Student: The target is a DUF4304 domain-containing protein from the Parcubacteria group.

Target sequence: MTFRINNLNYNLTELVRRLGYRPIGYTPQNELNCVRPLGGDYPRFHIYLKEDPRIITFNIHLDQKKPSYEGTAAHAGDYESDAVKQEVEWLKKVIYESA

Starting nanobody, numbered sequentially along the chain: EVQLVESGGGLVQPGGSLTLSCAASGFTVSRYVMAWYRQAPGKKRELVAGIGLRGTPRYDDSVKGRFTISRDNAKNSVYLQMNSLRAEDTAVYYCAREPIFEDDDDYDVWGQGTLVTVSS

Computed backbone of the complex, before any changes:
């Protein structure tokens, strides 16, 4: 799932730490790669930030270990799942409040 | 109607100081990100300083330590204190209301600009 913010001269590392994410490096495409575990190693949210002079693009995924049964995480690898949508709403709220 | 009106520009010597003011009407400045931009002749408009909803300032590297952005919520106004002015600070300075998100629900608002000339 993707959303964009205007680049108001952010320090990307400071921004992601305020969002509760830990940077783990840059991709070959120069995107900042960050993770936020939800209690153990998995499940975790994974974000990529692409910084352009005017726009920062967030791409959010849920990295999920499949649970055993019963429909939980049936949307593993579904980037439009309810969990990813809720994370995006939360990220937007924190970005707005810390702006 | 939503409006921004800048004032305080003028001619100043290198090393001098000016205070720019931006009076807002039609909205509450503390509910938006407010910013100062400048545009020198033949150059692109560039961000100078911004102030967030909680009053946190941000600065372009070229003005850090010399310029201070502030907000007066009672007067619904934003200010730019410019110290140690240099010839390269010569520009038209614009006050702006910045959208945080690239969503359709927020839109930018601009003032008419105020000219700052730094000349020996």
């Amino acid at each position: 799932m993707t959303f964009r913010i205007n680049n108001l001269n952010y320090n990307l590392t400071e921004l992601v730490r305020r969002l509760g994410y830990r940077p783990i490096g840059y991709t070959p495409q120069n995107e900042l790669n960050c993770v936020r575990p939800l209690g153990g190693d998995y499940p975790r949210f994974h974000i990529y930030l692409k910084e352009d002079p005017r726009i920062i693009t967030f791409n959010i995924h849920l990295d999920q270990k499949k649970p055993s049964y019963e429909g939980t995480a049936a949307h593993a690898g579904d980037y439009e799942s309810d969990a990813v949508k809720q994370e995006v709403e939360w990220l937007k709220k924190v970005i707005y409040e810390s702006a | 109607e939503v409006q921004l009106v800048e004032s305080g520009g003028g001619l100043v010597q290198p090393g001098g100081s000016l205070t720019l003011s931006c009076a807002a009407s039609g909205f509450t400045v503390s509910r938006y990100v407010m910013a100062w931009y400048r545009q020198a002749p033949g150059k692109k408009r560039e961000l100078v300083a911004g102030i967030g909803l909680r009053g946190t300032p941000r600065y372009d590297d070229s003005v850090k330590g010399r310029f201070t952005i502030s907000r007066d919520n009672a007067k619904n106004s934003v200010y730019l204190q410019m110290n140690s002015l240099r010839a390269e600070d010569t520009a038209v300075y614009y006050c702006a209301r910045e959208p945080i998100f690239e969503d359709d629900d927020d839109y930018d608002v601009w003032g008419q600009g105020t000219l700052v000339t730094v000349s020996s």

Tutor: All structures and effects on binding here are computed predictions, not measurements.

Student: What happens with three binder edits together: arginine 54 to tyrosine, arginine 58 to glutamate and aspartate 103 to phenylalanine?

Tutor: The variant ranks lower than the starting design, which remains the template, the best design so far. In the template, binder Arg54 grazes target Glu97 and Ala99, Arg58 rests against target Tyr10, and Asp103 forms a salt bridge with target Lys92. Phenylalanine cannot make that bridge, but the variant has no reliable pose, so the cause stays open.

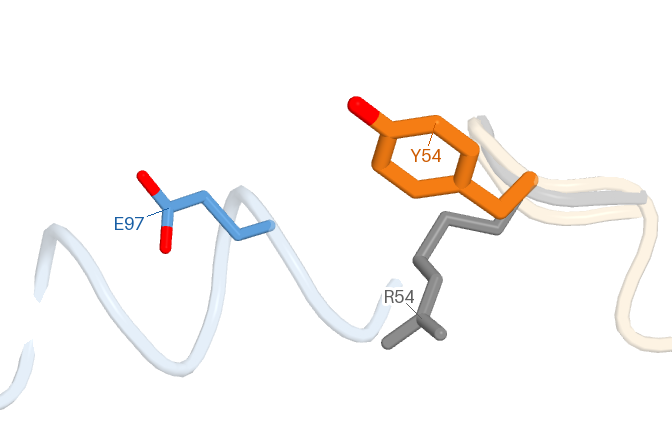
Binder arginine 54 to tyrosine near target Glu97, overlaid on the template's pose, with the old side chain gray, the new one orange and the target blue. Here and below, any dashes link polar atoms that lie close in one sampled model; the discussion ignores those that don't recur across predictions.

Student: And arginine 58 to methionine alone?

Tutor: That is predicted to diminish binding. Methionine removes a positive charge close to target Arg18, which might seem helpful, but the binder can no longer be placed with confidence. The contacts do not explain why.

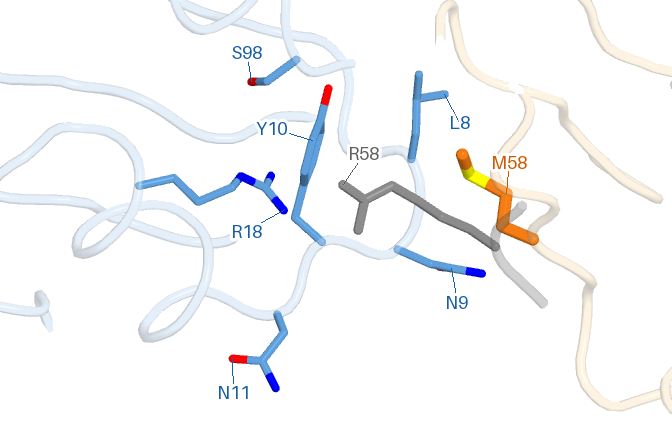
Arginine 58 to methionine, with target Leu8, Asn9, Tyr10 and Arg18.

Student: What about tyrosine 59 to glutamine with isoleucine 100 to methionine?

Tutor: The pair ranks worse. The template's Tyr59 and Ile100 hydrogen-bond through their backbones to target Asn9 and Asn6, respectively, and Ile100 also lies against target Tyr96 and Ala99. Flexible methionine may support that arrangement less well than branched isoleucine, though the new pose is uncertain and either edit could be responsible.

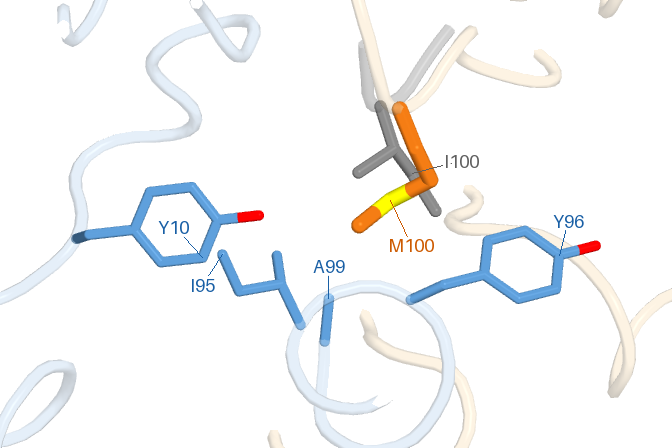
Isoleucine 100 to methionine, with target Tyr10, Ile95, Tyr96 and Ala99.

Student: How does glutamate 102 to isoleucine fare?

Tutor: It is predicted to boost binding, and the variant becomes the template. Residue 102 keeps its backbone hydrogen bond to target Arg4, while its packing shifts from target Arg4 and Ile55 to Arg4, Ile5 and Asn6. Isoleucine favors an extended backbone, which plausibly suits pairing with this target strand. Binder Asp103 gains a salt bridge and a hydrogen bond to target Arg4, and binder Asp104 pairs with target Lys92, although binder Arg58 and Tyr59 let go of target Tyr10 and Asn9.

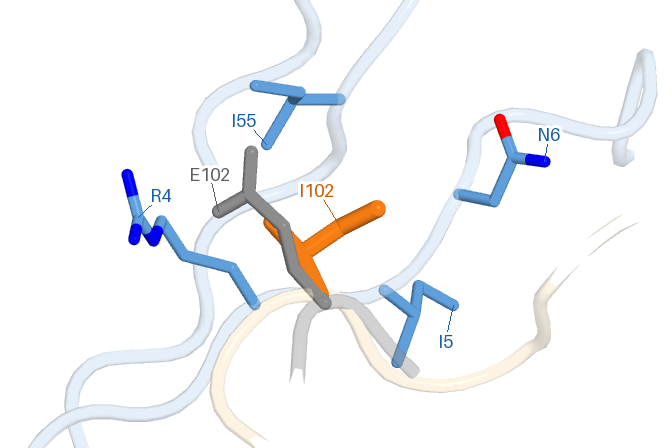
Glutamate 102 to isoleucine, with target Arg4, Ile5, Asn6 and Ile55.

Student: What comes of leucine 53 to arginine plus glutamate 98 to leucine?

Tutor: This variant ranks higher, so both edits carry forward. Binder Leu53 touches target Tyr96 and Ala99 and shares a backbone hydrogen bond with the latter. Arg53 instead concentrates on Tyr96, leaning on it and hydrogen-bonding to its backbone. Binder residue 98 only brushes target Asn6 and Leu8 either way. Elsewhere, binder Leu47 meets target Leu8, Arg58 returns to target Tyr10 near Arg18, and Asp104 loses its salt bridge. Neither edit can take the credit alone.

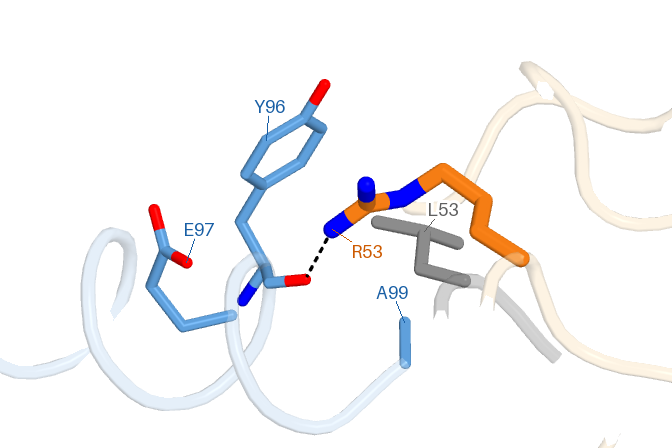
Leucine 53 to arginine, with target Tyr96, Glu97 and Ala99.

Student: And isoleucine 100 to glutamine with aspartate 103 to glutamate?

Tutor: Together they are predicted to be strongly deleterious, and no dependable pose emerges. Glutamine puts a polar amide where Ile100 meets target Tyr96 and Ala99, while glutamate lengthens the side chain that pairs with target Arg4. Poorer nonpolar packing is a reasonable suspicion, but the two effects cannot be separated.

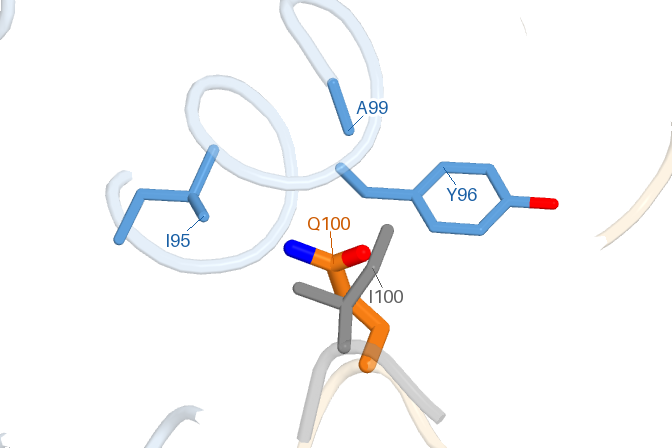
Isoleucine 100 to glutamine, with target Ile95, Tyr96 and Ala99.

Student: What does phenylalanine 101 to glutamate do?

Tutor: It ranks far lower. Binder Phe101 nestles between target Phe3 and Ile5 on one side and the helix residues Lys92, Ile95 and Tyr96 on the other. With glutamate, the complex has no trustworthy arrangement. This largely hydrophobic pocket probably cannot repay the cost of stripping water from a carboxylate, even with a lysine nearby.

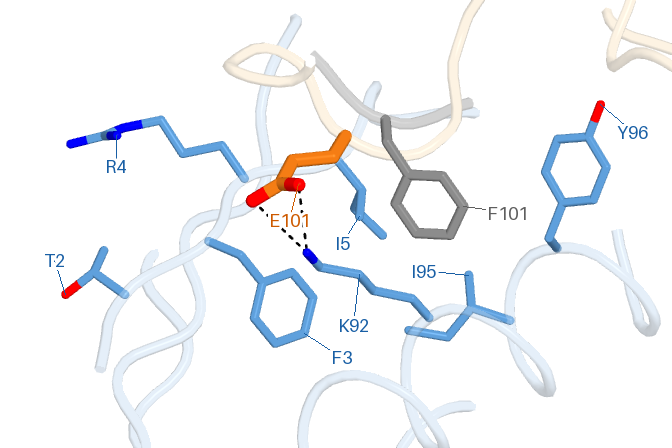
Phenylalanine 101 to glutamate, with target Phe3, Ile5, Lys92, Ile95 and Tyr96.

Student: And phenylalanine 101 to tryptophan?

Tutor: Binding is predicted to diminish, though less severely. Tryptophan reaches the same pocket residues, and binder Val33 gains contact with target Ala99, so lost contacts do not account for the result. The larger ring may simply fit less comfortably.

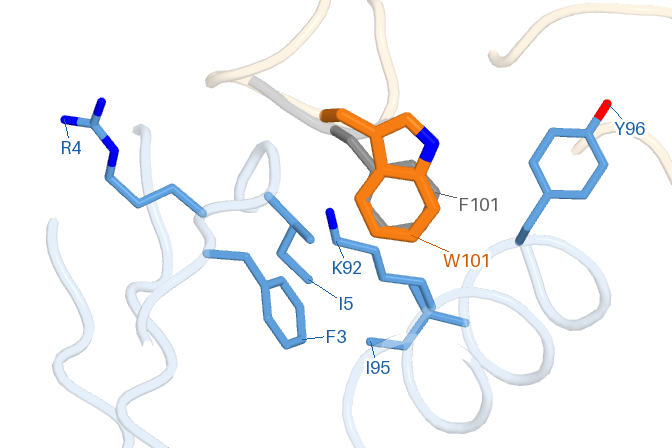
Phenylalanine 101 to tryptophan, with target Phe3, Ile5, Lys92, Ile95 and Tyr96.

Student: How about arginine 58 to serine?

Tutor: The edit is predicted to be neutral, and the template keeps arginine. Binder Arg58 lies on target Leu8 and Tyr10, whereas serine only skims Leu8. The loss of packing may be offset by relief from repulsion with target Arg18, although the methionine result on the earlier template shows that removing the charge is no guarantee.

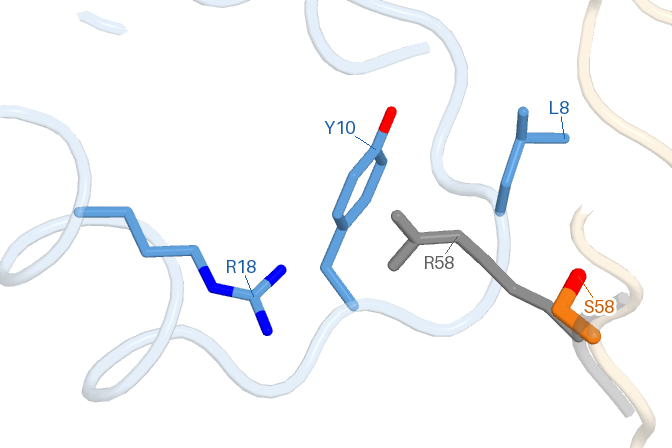
Arginine 58 to serine, with target Leu8, Tyr10 and Arg18.

Student: What happens with isoleucine 100 to valine?

Tutor: It ranks about level and is not adopted. Valine preserves the backbone hydrogen bond with target Asn6 and the packing against target Tyr96 and Ala99, while binder Leu98 settles against Asn6. A slightly smaller branched, nonpolar side chain appears sufficient here.

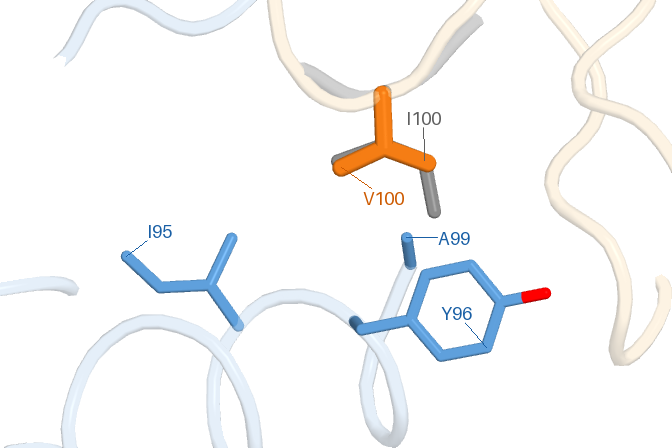
Isoleucine 100 to valine, with target Ile95, Tyr96 and Ala99.

Student: Suppose the edits are arginine 58 to tryptophan, tyrosine 59 to arginine and proline 99 to glycine?

Tutor: That combination ranks worse. Binder Trp58 keeps target Leu8 and trades Tyr10 for Asn9. The backbones of binder residues 59 and 99 bond to target Asn9 and Asn6 both before and after. Binder Val33 and Asp104 pick up target Ala99 and Lys92, but Phe101 loses target Phe3. Glycine might loosen the CDR3 loop that carries Phe101, though no variant isolates it.

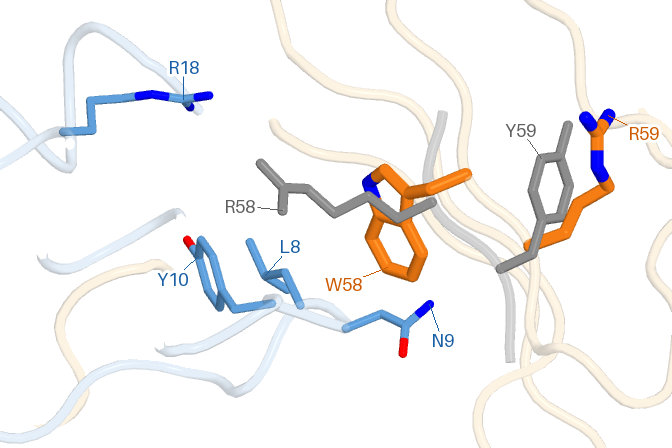
Arginine 58 to tryptophan and tyrosine 59 to arginine, with target Leu8, Asn9, Tyr10 and Arg18.

Student: What about glycine 52 to tyrosine with isoleucine 102 to tyrosine?

Tutor: The predicted effect is neutral, so the template stands. Binder Tyr52 reaches target Leu8 and Ala99, where glycine hardly makes contact. Tyr102 retains the backbone bond to target Arg4, lies along target Ile5, Asn6 and Ile55, and hydrogen-bonds to target Asn6 and Arg54. Binder Arg53 also gains hydrogen bonds, while Arg58 leaves target Tyr10. Added contacts evidently need not improve a design.

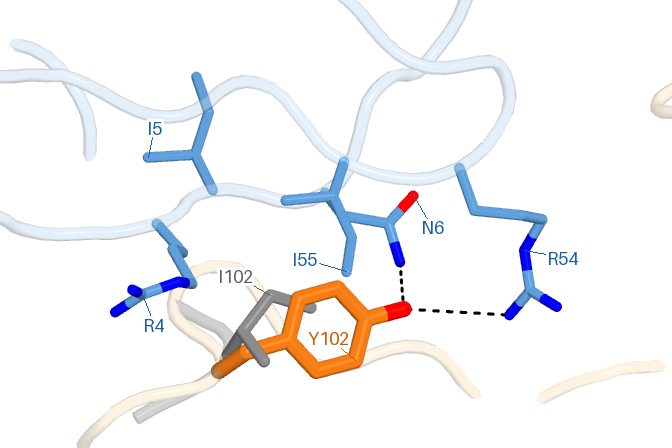
Isoleucine 102 to tyrosine, with target Arg4, Ile5, Asn6, Arg54 and Ile55.

Student: And the binder's arginine 54 to glutamate, arginine 58 to lysine and aspartate 103 to serine?

Tutor: These are predicted to be deleterious. In this template, binder Arg54 makes a salt bridge with target Glu97 and hydrogen-bonds to its backbone. Glutamate forfeits both and brings a like charge. Lys58 only grazes target Leu8 and Tyr10, and Ser103 gives up the links to target Arg4. Lost charge pairing may contribute, but each edit's share is unknown.

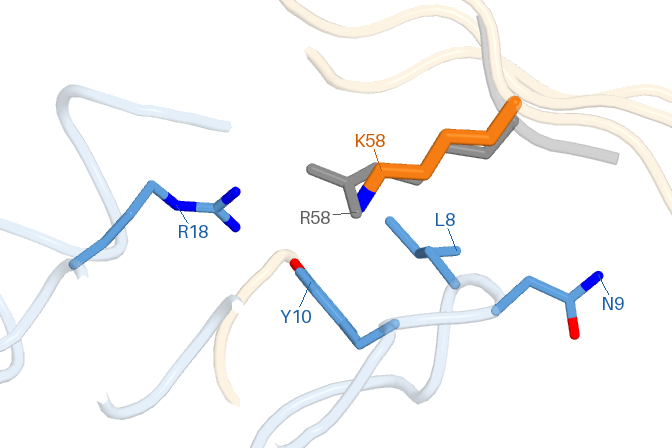
Arginine 58 to lysine, with target Leu8, Asn9, Tyr10 and Arg18.

Student: How does phenylalanine 101 to glutamate fare alongside aspartate 103 to glutamine?

Tutor: It ranks far worse, with no credible pose. The edits remove both the ring that fills the target's pocket and the charge that pairs with target Arg4. Since Glu101 alone causes a large drop, it is probably enough to explain this one.

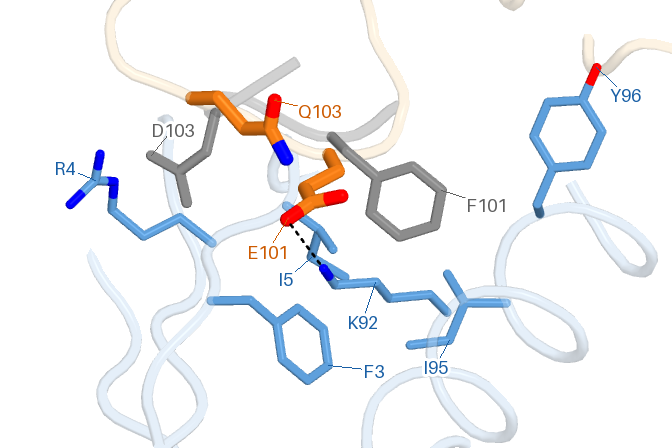
Phenylalanine 101 to glutamate and aspartate 103 to glutamine, with target Arg4, Ile5, Lys92 and Tyr96.

Student: What of arginine 53 to glutamate, tyrosine 59 to phenylalanine and isoleucine 102 to valine?

Tutor: The variant ranks lower. Binder Glu53 hydrogen-bonds to target Tyr96 but lacks arginine's packing and its bond to that residue's backbone. Phe59 and Val102 preserve the earlier contacts, and Val102 adds target Ile55. That makes position 53 the likeliest cause, without proving it.

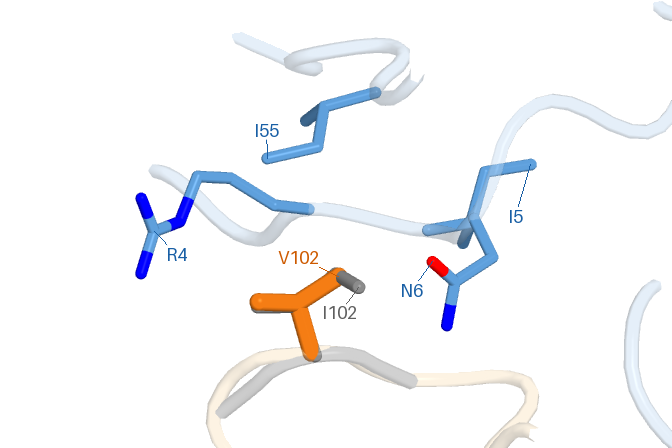
Isoleucine 102 to valine, with target Arg4, Ile5, Asn6 and Ile55.

Student: And arginine 58 to tyrosine, proline 99 to valine and aspartate 103 to alanine?

Tutor: The set is predicted to be beneficial, and all three join the template. Binder Tyr58 covers target Leu8 and Asn9 without placing a positive charge near target Arg18. Val99 keeps the backbone bond to target Asn6. Ala103 has no stable contact, so the salt bridge to target Arg4 appears dispensable in this setting. Meanwhile, binder Val33 meets target Ala99, Leu47 shifts from target Leu8 to Asn9, and Arg53 adds a hydrogen bond to target Tyr96. Trp58 makes similar contacts in a lower-ranking variant, so those of Tyr58 cannot by themselves explain the gain.

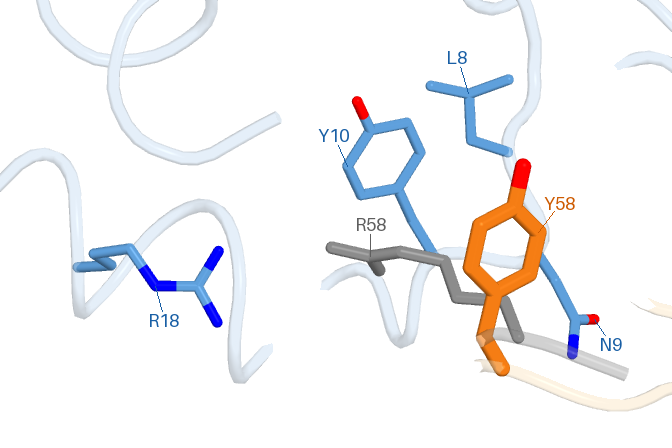
Arginine 58 to tyrosine, with target Leu8, Asn9, Tyr10 and Arg18.

Student: What follows from phenylalanine 101 to glutamate with isoleucine 102 to leucine?

Tutor: Predicted binding diminishes sharply, and the binder's placement becomes unreliable. The template's Phe101 occupies the pocket while Ile102 lines target Arg4, Ile5 and Asn6. The drop matches the other Glu101 variants, so it says little about leucine.

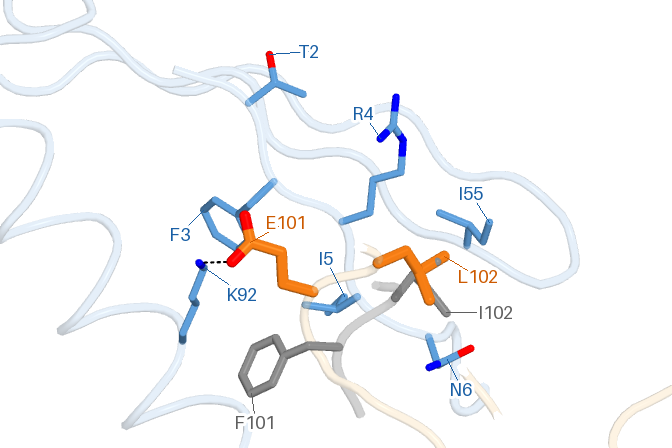
Phenylalanine 101 to glutamate and isoleucine 102 to leucine, with target Arg4, Ile5, Asn6, Ile55 and Lys92.

Student: How about glycine 52 to lysine?

Tutor: It ranks far higher and becomes the template. Where glycine scarcely reaches target Ala99, Lys52 rests against it. Ala99 ends the target chain, so attraction to the terminal carboxylate is conceivable, but no such salt bridge is identified. Binder Arg54 loses its bond to the backbone of target Glu97, and Leu98 loses target Leu8. Tyr52 also reaches Ala99 in a neutral variant, so the contacts leave the size of this gain unexplained.

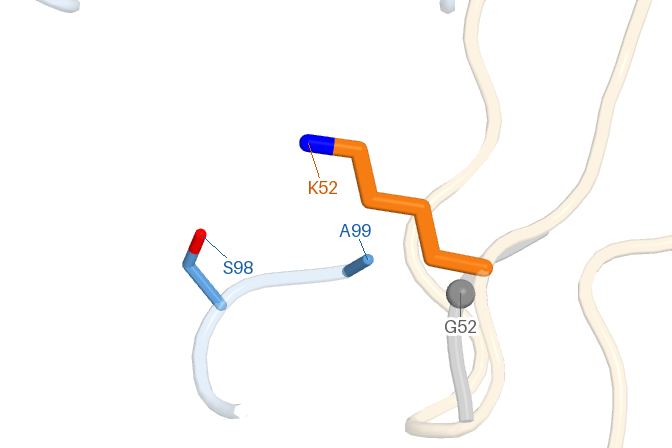
Glycine 52 to lysine, with target Ser98 and Ala99.

Student: Which design is best overall?

Tutor: This template, which ranks far higher than the start and has a confidently predicted interface. It carries Lys52, Arg53, Tyr58, Leu98, Val99, Ile102 and Ala103.

Final sequence: EVQLVESGGGLVQPGGSLTLSCAASGFTVSRYVMAWYRQAPGKKRELVAGIKRRGTPYYDDSVKGRFTISRDNAKNSVYLQMNSLRAEDTAVYYCARLVIFIADDDYDVWGQGTLVTVSS

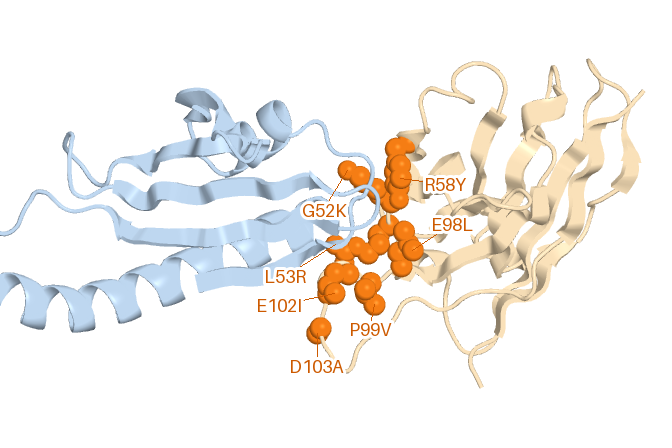
The whole final complex, with the target pale blue, the binder pale orange and the side chains that differ from the start as orange spheres.

Student: So what does this target want from a binder?

Tutor: The predictions favor a CDR3 whose backbone pairs with target Arg4 and Asn6 and whose central side chains are nonpolar. Binder position 101 prefers phenylalanine, set among target Ile5, Lys92, Ile95 and Tyr96. Position 100 accepts isoleucine or valine, and position 102 prefers isoleucine to glutamate.

In CDR2, they favor lysine at 52 against target Ala99. Arginine at 53 beside target Tyr96 and tyrosine at 58 on target Leu8 and Asn9 also fit, though both are supported only by combined edits, as are Leu98, Val99 and Ala103 in CDR3. Binder Tyr37, Asp108 and Trp110 gather around target Arg54 in the final model, but no variant tests them.

Above all, the predictions argue against glutamate at binder position 101, and tryptophan there also ranks lower. With less certainty, they disfavor glutamine or methionine at 100, glycine at 99, and acidic side chains at binder positions 53 and 54, near target Tyr96 and Glu97.